Reading a Minibinder Interface, One Mutation at a Time

The target is a nucleotidyltransferase domain-containing protein from Cytophagales, a member of a broad family whose enzymes transfer nucleotides onto other molecules. The binder is an 89-residue minibinder built from three helices.

Target sequence: MTSLQQITSEFKQSMLRLYGDQLAQVILYGSYARGDYNAESDVDLAVVLHIERVERWREVERIAPVVVDLSVKYNCLISPIVLEASRLNGSQNLFIRHVRQEGIAL

Starting binder sequence: SSSRRRRRKRIKRFKAGFIFFYYLAYLIRRRRSRSSSRARRRLYREARRKFDEFYDLYFEALDSDDPALYREAEELARDIFRILRELLR

A model of the two together, with the target as the first chain:
Amino acid sequence: MTSLQQITSEFKQSMLRLYGDQLAQVILYGSYARGDYNAESDVDLAVVLHIERVERWREVERIAPVVVDLSVKYNCLISPIVLEASRLNGSQNLFIRHVRQEGIAL
Amino acid sequence: SSSRRRRRKRIKRFKAGFIFFYYLAYLIRRRRSRSSSRARRRLYREARRKFDEFYDLYFEALDSDDPALYREAEELARDIFRILRELLR
């Protein structure tokens, strides 16, 4: 999967540039992590931050240029979510648990 | 099963809307200037607050698969979209 590997590598490098030591990890989840993707599947990514309380819109604004640039470059849909590291590790929310359990750390 | 298929369809729909917020954020960021009006700053703060509420509601709706939570999330998303569209004018 050359395009997926390129997309995820460039996205992770961009997150490292944006966040530095605040970046805990970038996780691939969803259909690409499960292996049941198709041509219409978006690339589902979790940006996990060492921040006590993430202000969601602020981080959406910071990440948006990366999403747009990569989506245009690779002609794909990229869907990041932003999470506190504590929420990833401690939340009882079933969706977050699935990200934790099925996700692939990049 | 039809239940799992319906949940995946709802997830795909919400993800598509969520991706749309990234593109709106990008466009608004490009339009922000040093001297925005008090009314525009108020709208921006309202959109930020509502988006943070939507974020949590989105995950709860996906988790529970509760029709009422999906409707509430969709109403909130439309409200946020209205505000963001105003900010783009």

The binding site on the target combines a helical stretch from R56 to S71, a strand running through S79, P80 and I81, the acidic residues D42 and D44, and a patch around N93, L94 and F95. It is largely greasy, with charges at its edges. In the starting model, binder helix 1 lays Y22 and Y26 against the target's helical stretch and K15 beside the target's D44. Binder helix 2 brings F51 and D52 to the target's R56 and W57, and F59 to the target's I81 and F95. Helix 3 adds little beyond L84 on the target's W57.

Nobody has measured binding here: the structures and the outcomes alike are computed by a structure prediction model.

1. Is F21V + Y22R a gain-of-affinity substitution? Prediction: no, it reduces affinity severely, and the starting design remains the best design so far. In that design, binder F21 lies on the target's W57, while Y22 sits among V60, I63, A64, V67 and P80 and hydrogen-bonds to the backbone of P80. With both mutations, the model finds no placement it trusts. A likely reason is that R22 brings charge into a greasy pocket, but V21 also shrinks an aromatic contact, and the pair is not separated.

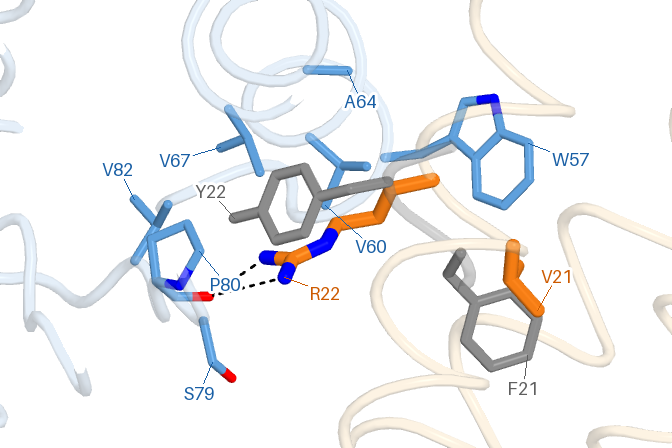
Close-up of Y22R and F21V, with the old side chains gray, the new ones orange and target residues including W57, V60, A64, V67 and P80 blue. Here and below, any dashes link polar atoms that lie close in one sampled model; the description keeps to bonds found in a majority of the models.

2. If we make F51Q + D52N, do we lose affinity? Prediction: yes, affinity falls a long way, and the starting design stays in place. Binder F51 packs against the target's R56, W57 and V60, and its neighbor D52 hydrogen-bonds to the backbone of R56 and W57. The variant has no dependable pose. Swapping a greasy ring for polar glutamine plausibly hurts beside W57, though this variant alone cannot say which mutation matters.

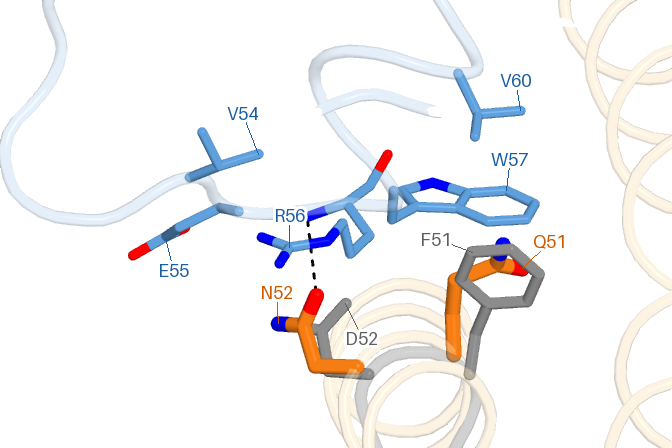
Close-up of D52N and F51Q, with the target's V54, E55, R56, W57 and V60.

3. Does R29Q + D52F improve binding, or is it a liability? Prediction: it's a serious liability, so the starting design is still the one to beat. Binder R29 hydrogen-bonds to the backbone of the target's E61 and rests on P65; D52 holds the backbone of R56 and W57. The variant gives no reliable pose in which to trace either contact. Phenylalanine cannot make the side-chain hydrogen bonds of D52, which may contribute, but R29Q could share the blame.

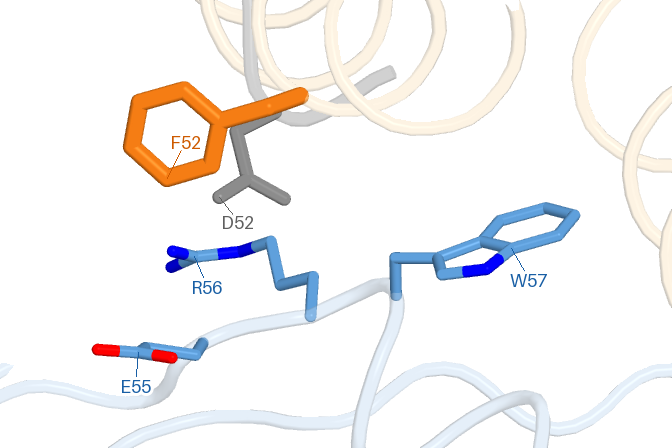
Close-up of D52F, with the target's E55, R56 and W57.

4. Would ordering Y23K + D52N give me a better binder than I have now? Prediction: no, an equivalent binder, so neither mutation is carried forward. K23 loses the packing that Y23 has on the target's V68. N52 keeps the hydrogen bonds to the backbone of R56 and W57 and adds one to E55. Asparagine is close to aspartate in size and still polar, which probably explains why it is tolerated. That shifts suspicion in the second variant toward F51Q.

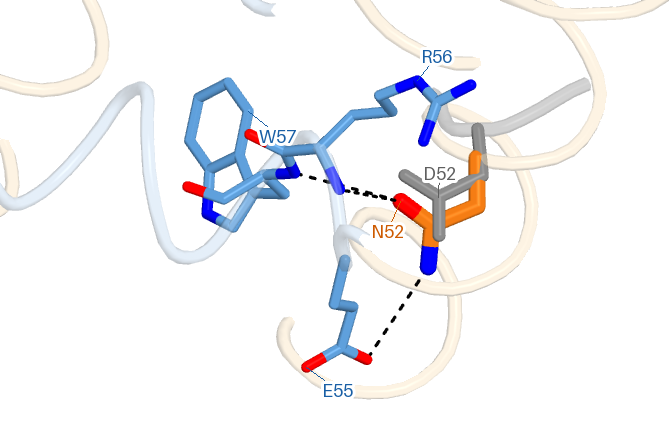
Close-up of D52N, with the target's E55, R56 and W57.

5. Describe the change in predicted affinity resulting from A47L. Prediction: affinity rises, and A47L becomes part of the best design so far. Alanine 47, on binder helix 2, has no lasting contact with the target; leucine reaches the target's W57 and packs there. Binder Y44 gives up its own contact with W57 and its hydrogen bond to E61. The inference is that a larger greasy side chain suits this aromatic surface well enough to outweigh that loss.

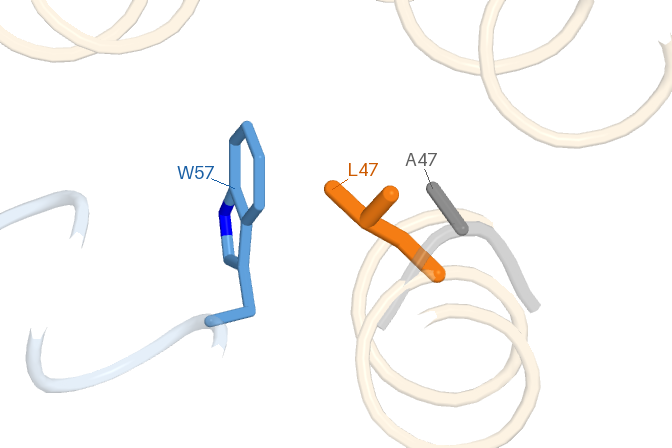
Close-up of A47L, with the target's W57.

6. Is L69I a gain-of-affinity substitution? Prediction: no, affinity is essentially unchanged, and the A47L design stays on top. Position 69, on binder helix 3, does not touch the target with either side chain. Elsewhere, K15 gains a salt bridge with the target's D42, while F21 loses its packing on W57. Leucine and isoleucine are similar in size and greasiness, so a small effect away from the interface is unsurprising.

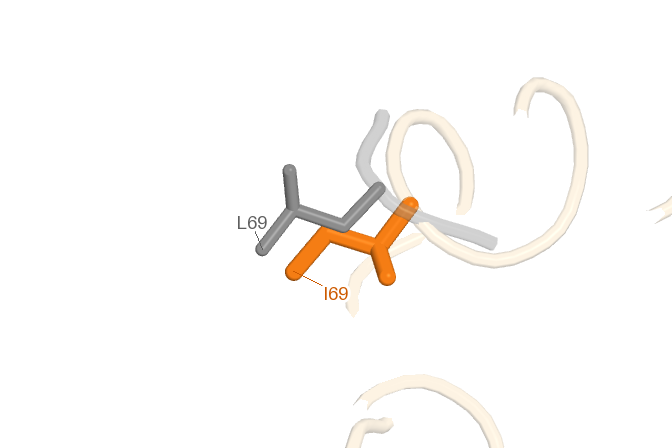
Close-up of L69I, where no target residue is near enough to be drawn.

7. If we make K15V + F51W, do we lose affinity? Prediction: yes, affinity drops drastically, and the A47L design is kept. Binder K15 pairs its positive charge with the target's D44, and F51 packs on R56, W57 and V60. The variant's pose cannot be trusted. Valine has no charge to offer D44, a plausible cost; the bulkier tryptophan may also fit poorly, and nothing here separates the two.

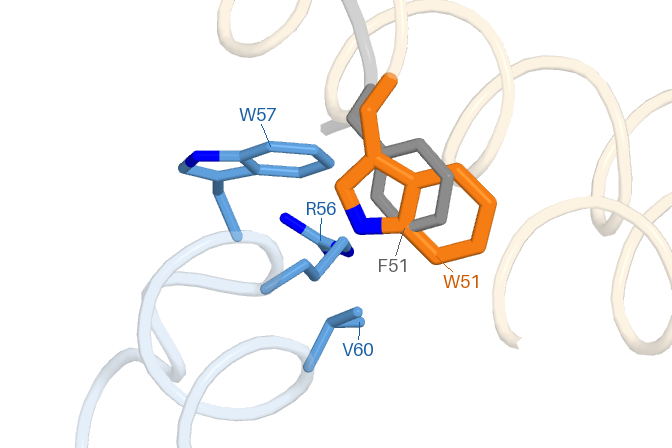
Close-up of F51W, with the target's R56, W57 and V60.

8. Does F18R improve binding, or is it a liability? Prediction: neither; it's close to neutral, and the A47L design is retained. Binder F18 only grazes the target's S79 and P80. R18 hydrogen-bonds to S79 and packs on I81, but elsewhere F21 comes away from W57 and Y55 loses its hydrogen bond to the backbone of V82. New contacts offset by lost ones would fit the flat result.

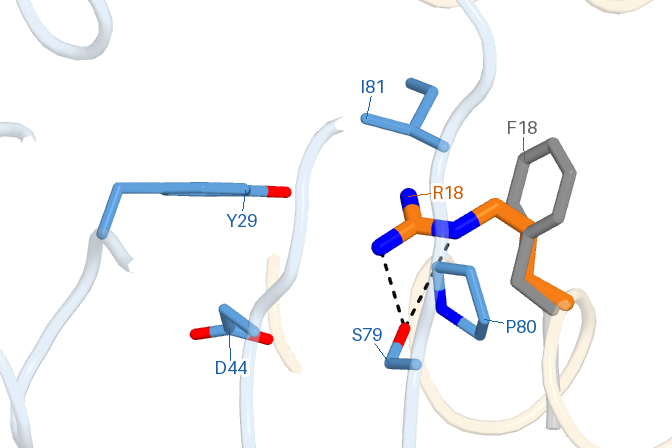
Close-up of F18R, with the target's Y29, D44, S79, P80 and I81.

9. Would ordering F18R + F51V give me a better binder than I have now? Prediction: yes, a better binder, and both mutations join A47L in the best design so far. R18 again hydrogen-bonds to the target's S79. V51 still packs on R56 and W57 but lets go of V60, while Y23 gains a hydrogen bond to S71. Since F18R alone is neutral, the gain seems to need F51V, alone or in partnership. Valine is smaller but still greasy, which may be what this spot requires.

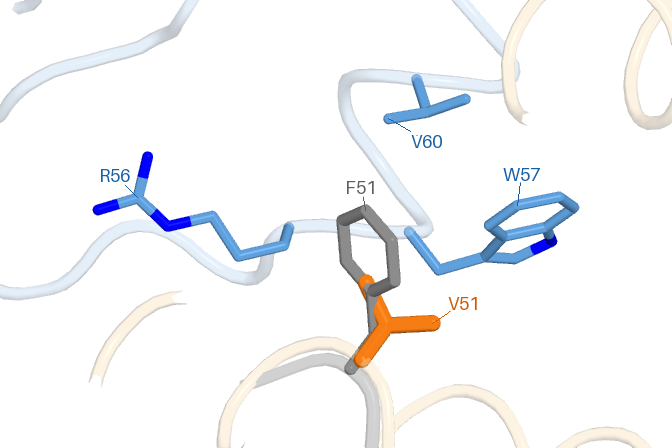
Close-up of F51V, with the target's R56, W57 and V60.

10. Describe the change in predicted affinity resulting from D52A. Prediction: affinity falls steeply, and the previous best is unchanged. In that design, binder D52 hydrogen-bonds to the backbone of the target's R56. Alanine's side chain cannot form hydrogen bonds, and the model loses its confident placement. This is a single mutation, so the fall belongs to it. Because D52N is tolerated, hydrogen bonding looks more important here than negative charge.

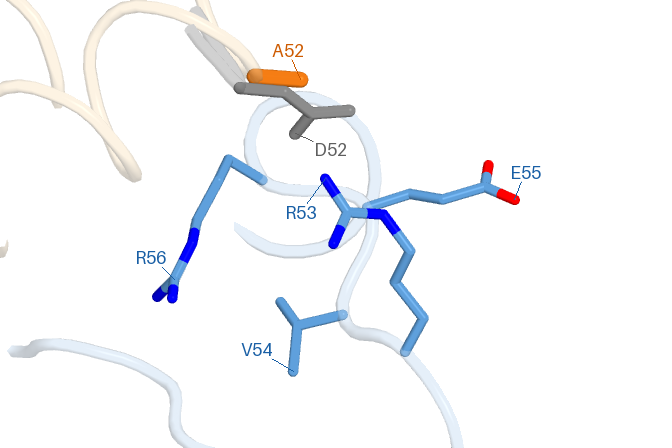
Close-up of D52A, with the variant laid onto the earlier design's pose beside the target's R53, V54, E55 and R56.

11. Is R42E + A77G a gain-of-affinity substitution? Prediction: yes, affinity improves, and both mutations are carried forward. Neither position, 42 on helix 2 or 77 on helix 3, touches the target before or after. The visible changes lie elsewhere: binder R18 now packs on the target's I81, and F59 on I96. These contacts may help, but they don't show how the mutations produce them, and the two are never tested apart.

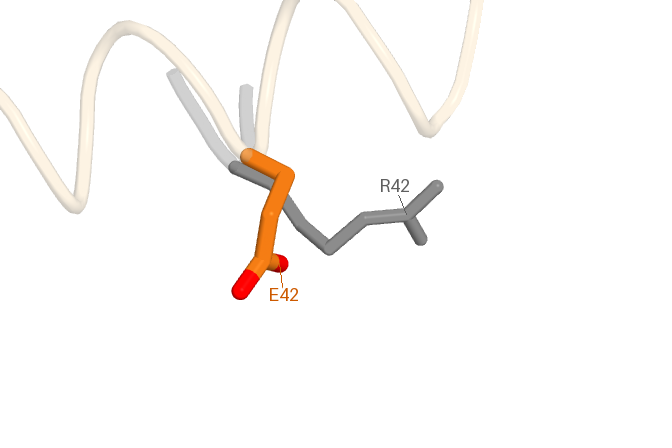
Close-up of R42E, where no target residue is near enough to be drawn.

12. If we make L62F, do we lose affinity? Prediction: yes, affinity falls heavily, so leucine stays. Yet binder F62 packs on the target's L94, F95 and H98, where L62 makes only a glancing approach to L94 and F95. K15 does lose its packing on S79, but that seems a small price. The contacts do not explain the size of this drop.

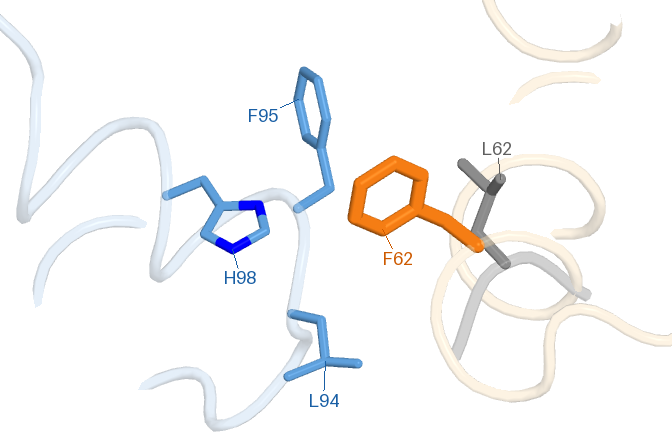
Close-up of L62F, with the target's L94, F95 and H98.

13. Does G17I improve binding, or is it a liability? Prediction: it improves binding, and G17I enters the best design so far. Position 17, on binder helix 1, makes no lasting contact with the target either way. Nearby, F14 begins to pack on the target's F95, while R18 loses its hydrogen bond to S79. Glycine tends to loosen helices, so a steadier helix 1 is one possible reason.

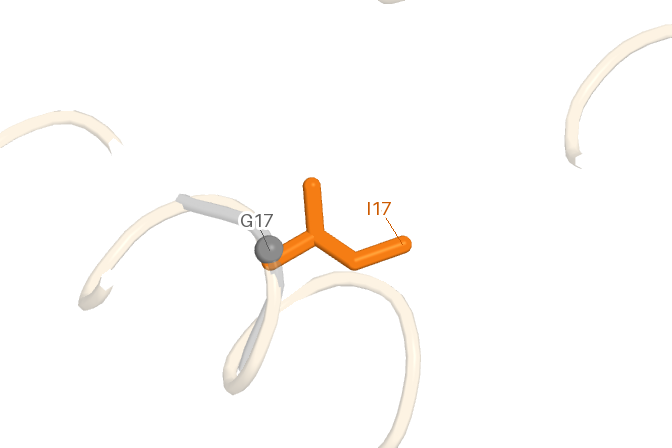
Close-up of G17I, where no target residue is near enough to be drawn.

14. Would ordering L62F give me a better binder than I have now? Prediction: no, an equivalent binder, and L62 is kept. This is the mutation from the twelfth variant, now made with I17 present. Both L62 and F62 pack on the target's F95, and R18 gains a hydrogen bond to the backbone of S79. Two greasy side chains on one greasy partner could well be interchangeable, but the earlier heavy loss shows that the verdict depends on the surrounding design.

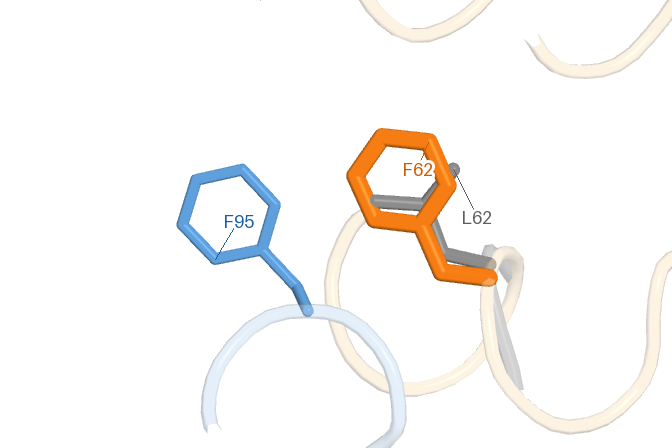
Close-up of L62F in the design carrying I17, with the target's F95.

15. Describe the change in predicted affinity resulting from L24Y + L62F. Prediction: affinity holds roughly steady, and neither mutation is adopted. Position 24, on binder helix 1, has no lasting target contact as leucine or tyrosine, and F62 packs on the target's F95 just as L62 does. Binder D56 loses its salt bridge with R87, apparently at little cost.

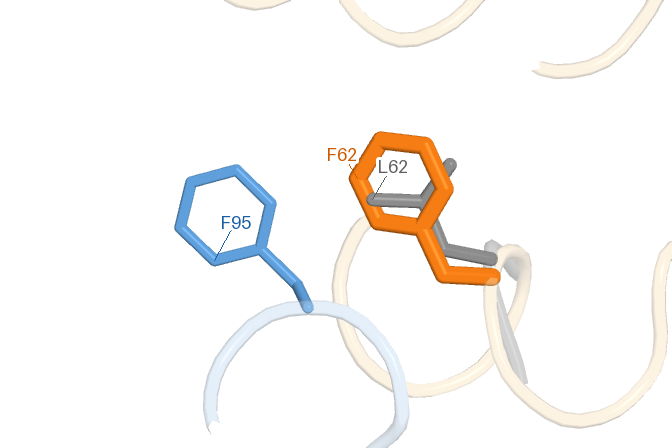
Close-up of L62F from the variant that also carries L24Y, with the target's F95.

16. Is R48K a gain-of-affinity substitution? Prediction: no, affinity is about the same, and R48 stays. Arginine and lysine both pack on the target's W57 from binder helix 2. The salt bridge between binder D56 and the target's R87 disappears again, also without a clear penalty. Both side chains are long and positively charged, which probably makes them exchangeable here.

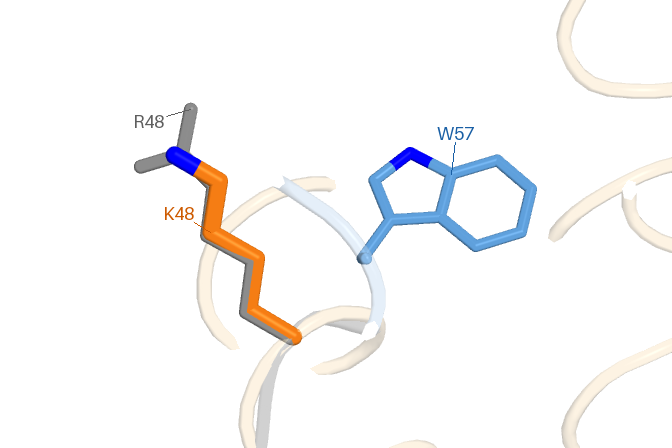
Close-up of R48K, with the target's W57.

The best design overall is the one reached with G17I. It carries F18R, R42E, A47L, F51V and A77G as well, and is predicted to bind far better than the starting design.

Final binder sequence: SSSRRRRRKRIKRFKAIRIFFYYLAYLIRRRRSRSSSRARRELYRELRRKVDEFYDLYFEALDSDDPALYREAEELGRDIFRILRELLR

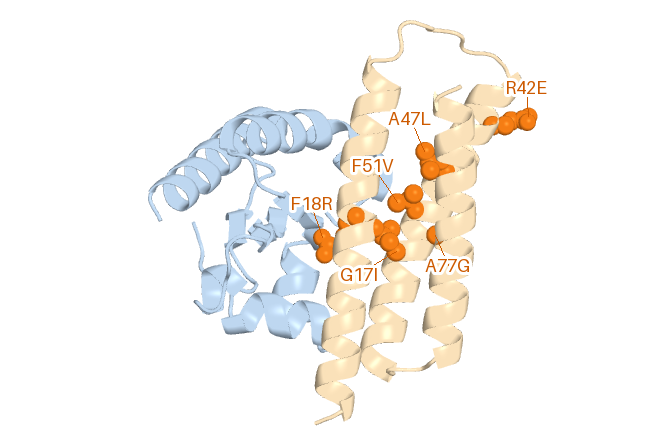
The whole final complex, with the target pale blue, the binder pale orange and the side chains that differ from the start shown as orange spheres.

What does this target want from a binder? The predictions favor a greasy surface against the target's W57, with leucine at binder position 47 and a modest greasy side chain at 51. Valine at 51 appears in a winning pair, while glutamine and tryptophan appear only in failing pairs, so the case against those two is suggestive.

Position 52 needs a side chain that can hydrogen-bond to the target's backbone near R56. Aspartate and asparagine serve; alanine does not, and phenylalanine fails in company with R29Q.

The predictions also favor keeping Y22 in its greasy pocket and a positive charge at K15 facing the target's D42 and D44, though both positions are tested only in pairs. R48 can be lysine, and position 62 accepts leucine more safely than phenylalanine.

Avoid putting charge into the greasy pocket or stripping the hydrogen bonds at 52. Don't judge a mutation by its contact list alone: G17I helps without touching the target, and L62F once fails badly while touching more of it. Whether any of these designs truly binds remains unknown.